User: How does this 76-residue minibinder sit on its target, an Activator of Hsp90 ATPase homologue 1/2-like C-terminal domain-containing protein from Actinomycetes?

Starting design: DDDEDAARLFAQFLRIYARFLEAAEEEGDEEAAEYARDLAEEILEAFEDGDYEEAYRLVRKFYQAYLRFRGEYVFQ

Target: MSDARDTIEWGTSRTEGDTHTLHWVLRLRHPVAEVWAAVATPEGLPGWLAAADVLEPRLGGAVTLRWLNHEDPAAAAHSGRVTAWDPDVVAEYTIDLHGRCRFHLEPAGTGRSTLRFTNELVGDDSFRRDCLAGWHNHFEFLVDALDGRPKDWSTWSQDRWSELRRQYD

This is the structural model for those sequences.
Amino acid sequence: MSDARDTIEWGTSRTEGDTHTLHWVLRLRHPVAEVWAAVATPEGLPGWLAAADVLEPRLGGAVTLRWLNHEDPAAAAHSGRVTAWDPDVVAEYTIDLHGRCRFHLEPAGTGRSTLRFTNELVGDDSFRRDCLAGWHNHFEFLVDALDGRPKDWSTWSQDRWSELRRQYD
Amino acid sequence: DDDEDAARLFAQFLRIYARFLEAAEEEGDEEAAEYARDLAEEILEAFEDGDYEEAYRLVRKFYQAYLRFRGEYVFQ
């Protein structure tokens, strides 16, 4: 198994009505500037999450993320606004159909960072479980990308996501 | 800008709607096509009324329904 799985703690979720708040704490062996580049730039995001077809790096800026593992290009791109932006500290994207996605970075000693991630989304329980599995799997890609191995999306398969989804019950 | 955000959401809805109808036609699934058209009518009414909170809620529901019809999972 990859080192990524050994470093990803299980995410948690909390539900109030149709609103779900998902949360991870990632303990990363990379300085804040490297993690920031991975989560908050058009150059970094495609290595683990999405093409940033639009990313205006400021509060209120436009953002369009296009998932690189989705077969239907018309349904893969999702747009919204940057709803928090503090370089090296907070990037938050609130996108139409996946909700509020917040990346909060803290230094954690020499060459290390803590990333606190929150996704607030609206949907049913099946959607909540899909997203728990999806974010966990993408965070495994993030660890690989930070280690110099950005995701080759032509090799993506559903298998790991399905395994994770069964465990997030 | 609320008007710009609403126009963007509407354009996204229309793209998904076209795909949903196309997929239902390809499978000969009239029940799915009827469901898609009925929900699309509610969405159009929400946009016409300027009720963008309701429009957002319904478009999310529509997207989830489309993916499930296709046998796809939301956010992988």

Advisor: The structures and binding effects here are all computed, not measured. The binder's first helix forms salt bridges with target Arg81 and Asp96. Its third helix lies against target His78, Leu97 and Phe127, and its tail reaches a largely aromatic pocket that includes target Trp67, Trp135 and His138.

User: Should I expect the binder swap Y63F to leave binding intact, or change it?

Advisor: Expect it to stay intact. In helix 3, Tyr63 hydrogen-bonds to target His78 and the Ala75 backbone. Phenylalanine loses those bonds and the contact with target Leu97 but still rests against His78, suggesting the hydroxyl is dispensable here. The starting design remains the parent, the best so far.

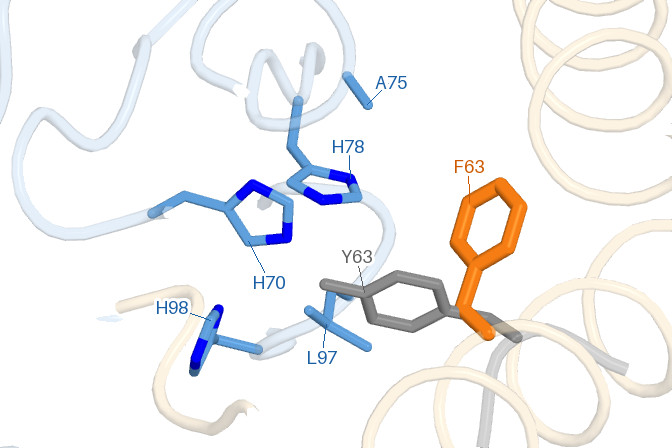
Y63F near target Ala75, His78 and Leu97, with the old side chain gray, the new one orange and target residues blue. Each close-up shows one of several predicted models, with close polar atoms joined by dashes; only those that persist from model to model count as bonds in the text.

User: Would replacing the parent with the R8L variant improve binding?

Advisor: No, a predicted setback. Arg8, in helix 1, lies against target Ser79 and pairs with Asp96. Leucine cannot form that salt bridge, which may explain why the variant finds no reliable placement.

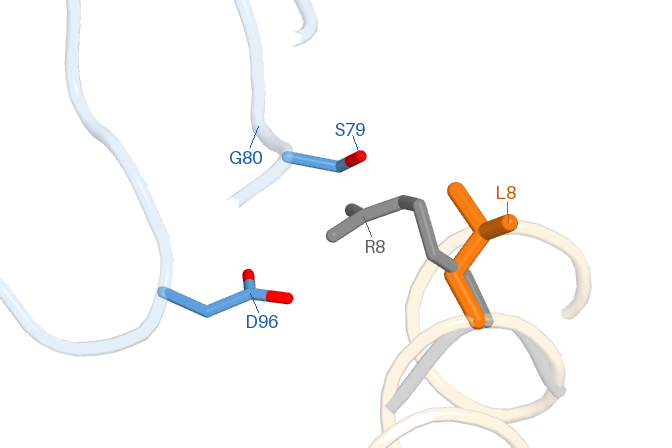
R8L, laid onto the parent's pose, near target Ser79, Gly80 and Asp96.

User: How do E4L and L9D together change affinity?

Advisor: They are predicted to lower it. In helix 1, Glu4 pairs with target Arg81 and Leu9 touches target Asp96. The variant's position is uncertain; a lost salt bridge or repulsion between aspartates could be responsible.

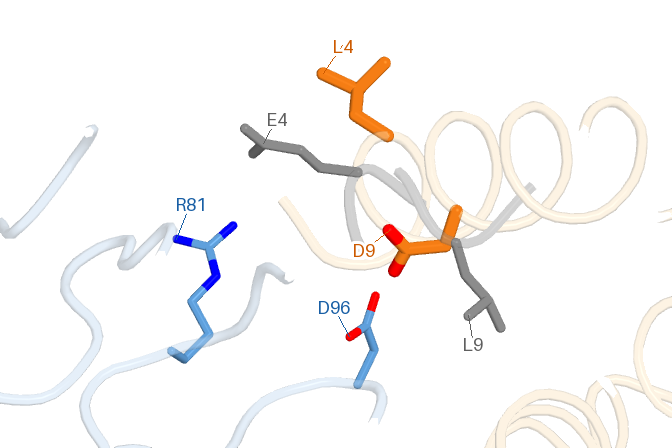
E4L and L9D near target Arg81 and Asp96.

User: Classify R8Y with R68H as affinity-enhancing, affinity-reducing or neutral.

Advisor: Affinity-reducing, as modelled. Besides replacing Arg8, this removes helix 3's Arg68, which pairs with target Asp124 and hydrogen-bonds to Ser126. Neither replacement offers a dependable positive charge, and no clear binding arrangement emerges.

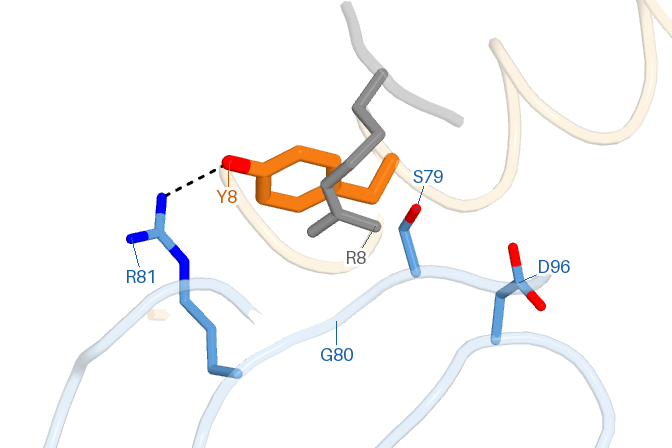
R8Y near target Ser79, Arg81 and Asp96.

User: Should R8Y alone leave binding intact, or change it?

Advisor: It changes predicted binding for the worse. The variant has no settled pose even with binder Arg68 present, so this swap is harmful by itself, plausibly because tyrosine cannot balance the charge of target Asp96.

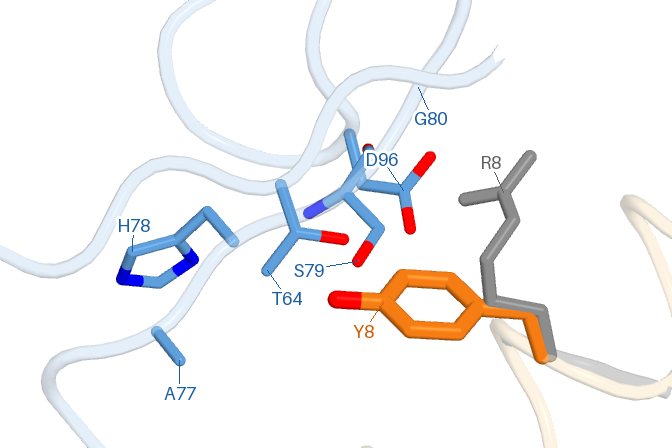
R8Y, laid onto the parent's pose, near target Ser79, Gly80 and Asp96.

User: Would D5A with F75L improve on the parent?

Advisor: No, a lateral move in predicted binding, so the parent stays. In helix 1, Ala5 gives up the salt bridge to target Arg81. In the tail, Phe75 fills the pocket, whereas Leu75 touches only target Gly134 and Trp161. New contacts elsewhere, including binder Tyr63 with target His98, may compensate.

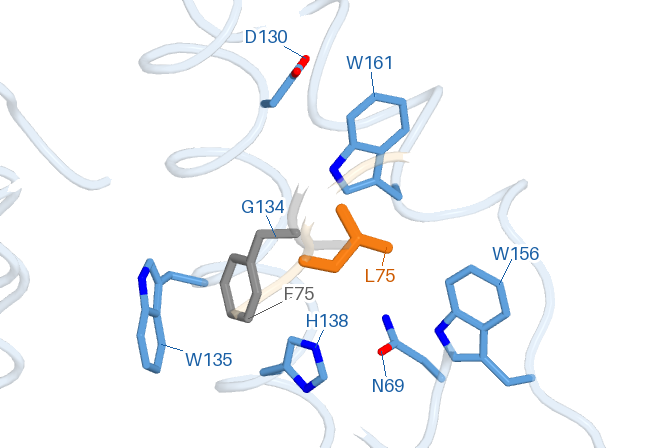
F75L near target Gly134, Trp135, His138 and Trp161.

User: How does R8H with Q64A change affinity?

Advisor: It probably lowers it, by the prediction. Histidine is a short, mostly neutral substitute for Arg8 opposite target Asp96, and alanine trims helix 3's Gln64, which leans on target Phe127. The variant cannot be placed reliably, and either swap could contribute.

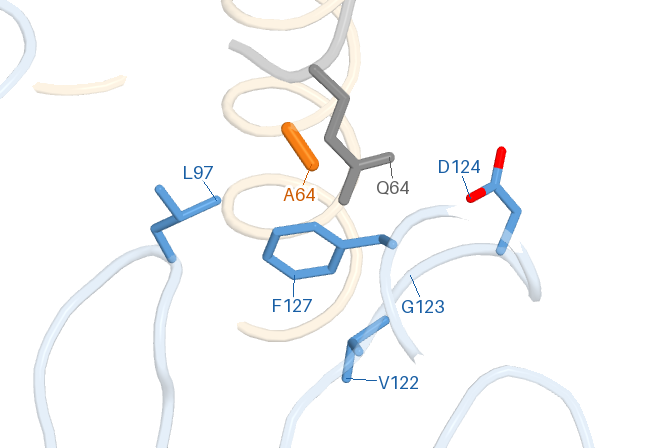
Q64A near target Val122, Asp124 and Phe127.

User: Is Y73M affinity-enhancing, affinity-reducing or neutral?

Advisor: Strongly affinity-enhancing, as computed, and it becomes the parent. The tail's Tyr73 lies against target Gln158 and Trp161; Met73 keeps only Trp161. Elsewhere, binder Tyr63 gains a hydrogen bond to target His98, and binder Arg60 shifts from target Asp96 and Leu97 to Val122. Flexible methionine may let the binder settle better, though the contacts don't explain so large a gain.

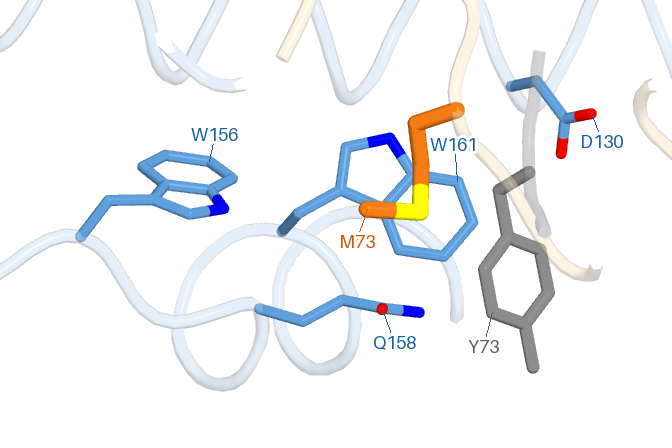
Y73M near target Trp156, Gln158 and Trp161.

User: Should I expect V59M with Q76M to preserve this parent's binding, or change it?

Advisor: Expect a large change for the worse. Helix 3's position 59 touches target Leu97 either way. At the binder's tip, Met76 nestles against target Trp67, His98 and Trp135 but loses Gln76's backbone hydrogen bonds to target Asn69 and His138. The packing may not repay that loss, although V59M could also be costly.

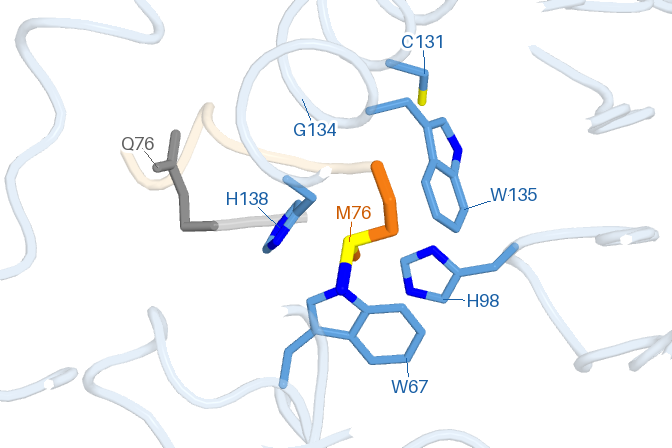
Q76M, with the parent laid onto the new pose, near target Trp67, His98 and Trp135.

User: Would trading the parent for the variant with E72D and Q76I help?

Advisor: No, predicted binding is about level, and neither swap is kept. The tail's Glu72 only grazes target His70, and aspartate finds no lasting partner. Ile76 tucks against the target's His98, Gly134, Trp135 and His138, keeping the backbone bond to His138 but not Asn69. Gains and losses may cancel.

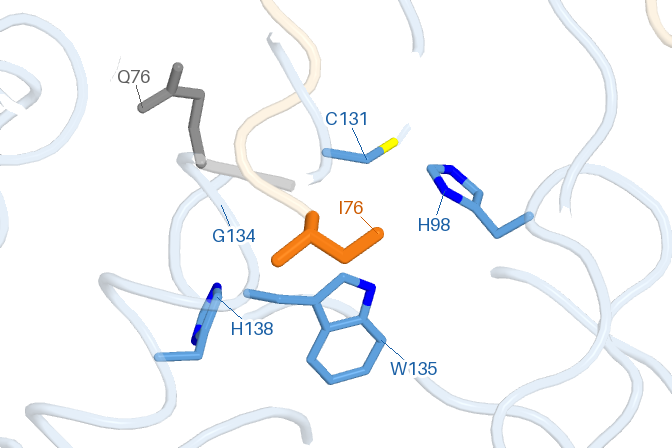
Q76I, with the parent laid onto the new pose, near target His98, Trp135 and His138.

User: What do Q12I and Y63T together do to affinity?

Advisor: They are expected to lower it sharply. Helix 1's Gln12 hydrogen-bonds to the backbone of target Ala77, while binder Tyr63 bonds to and presses against target His78 and His98. Isoleucine lacks the amide and threonine the ring and reach, so either could explain the absence of a convincing pose.

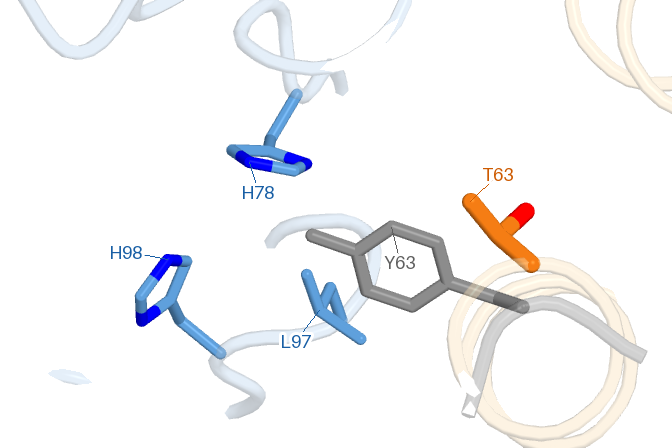
Y63T near target His78, Leu97 and His98.

User: Classify R8T with Q76Y: enhancing, reducing or neutral?

Advisor: Strongly reducing for predicted affinity, with no trustworthy placement. Threonine cannot reproduce Arg8's salt bridge to target Asp96, and tyrosine may crowd the tip where its backbone bonds to target Asn69 and His138. Their effects cannot be separated.

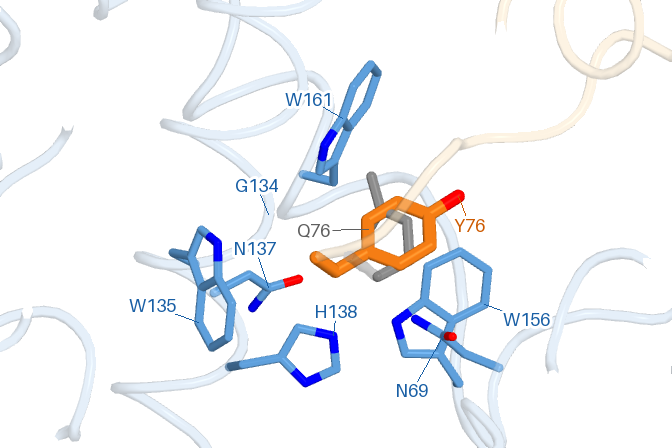
Q76Y near target Asn69, Trp135 and His138.

User: Should E72I with Q76V leave binding intact, or change it?

Advisor: It changes predicted binding for the better, making this the parent. Binder Ile72 rests on target Asp72, replacing a faint touch on His70. Val76 fits against target Trp67, Cys131 and Trp135 while retaining the backbone bonds to Asn69 and His138. Valine may be small enough to add packing without displacing the backbone, unlike methionine or isoleucine, but neither swap can be credited alone.

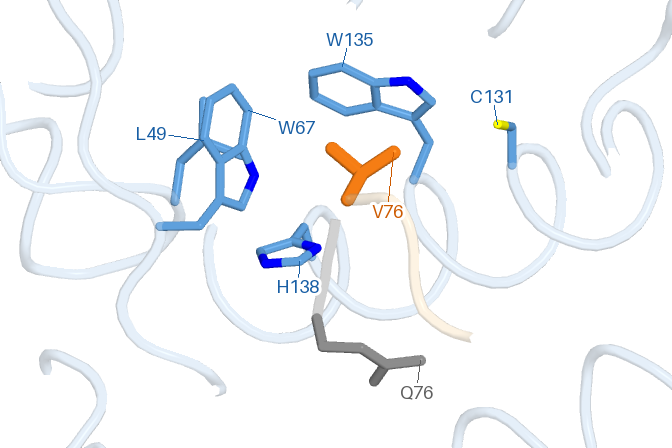
Q76V, with the parent laid onto the new pose, near target Trp67, Cys131 and Trp135.

User: Would adding Q12I and R60V improve this parent?

Advisor: No, a large predicted setback. Binder Gln12 hydrogen-bonds to target His78 and the Ala74 and Ala77 backbones; Ile12 instead touches target Asp96. Helix 3's position 60 moves from target Val122 to Leu97 and Phe127, and the salt bridges to target Arg81 vanish, suggesting that helix 1 slips.

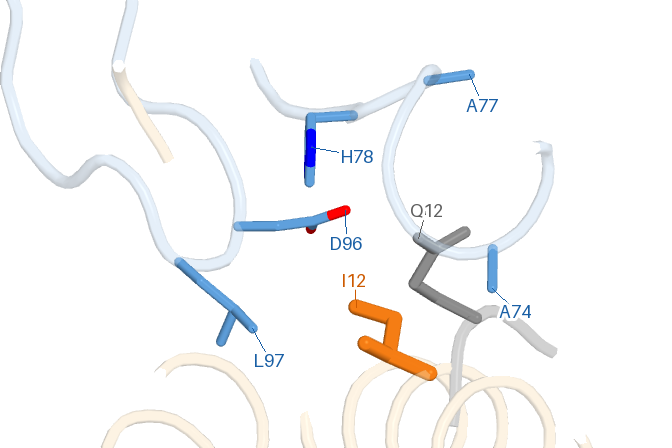
Q12I near target Ala74, Ala77, His78 and Asp96.

User: How does R8H with Y56K change affinity?

Advisor: Modelled affinity falls steeply. Binder Arg8 and helix 3's Tyr56 both hold target Asp96, by a salt bridge and a hydrogen bond respectively. Neither replacement keeps a stable contact, so lysine's charge apparently cannot stand in from position 56.

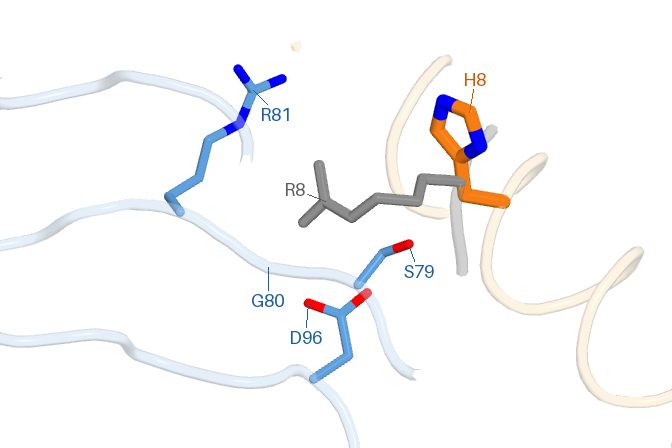
R8H near target Ser79, Gly80, Arg81 and Asp96.

User: Which design is best overall?

Advisor: The one carrying E72I, Y73M and Q76V. It is predicted to bind far better than the start, with a confidently modelled interface.

Final design: DDDEDAARLFAQFLRIYARFLEAAEEEGDEEAAEYARDLAEEILEAFEDGDYEEAYRLVRKFYQAYLRFRGIMVFV

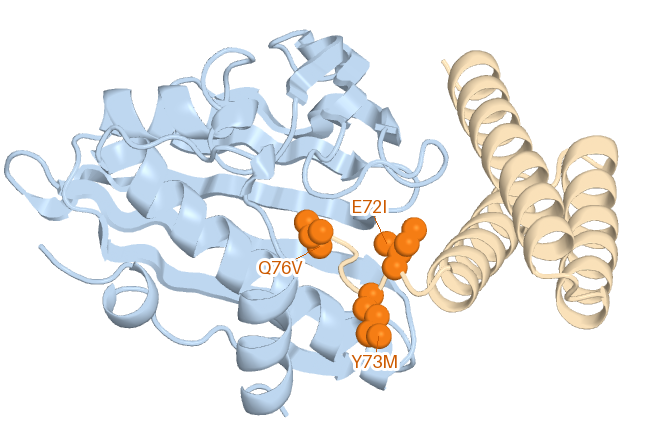
The final complex, with the target pale blue, the binder pale orange and the side chains changed by E72I, Y73M and Q76V as orange spheres.

User: What does this target want from a binder?

Advisor: The predictions favor polar anchors on the helices and a hydrophobic tail. Binder Arg8 and Tyr56 engage target Asp96, Gln12 supplies hydrogen bonds around target Ala77, and an aromatic ring at position 63 covers target His78. In the tail, Met73 against target Trp161 is the clearest single gain. Ile72 and Val76 are favored as a pair, with the tip's backbone still bonded to target Asn69 and His138.

They argue against replacing binder Arg8, since every variant that does so fares worse. Less certainly, because these swaps come paired with others, they disfavor aspartate at binder position 9, isoleucine at 12, threonine at 63, and long or bulky side chains such as methionine or tyrosine at 76.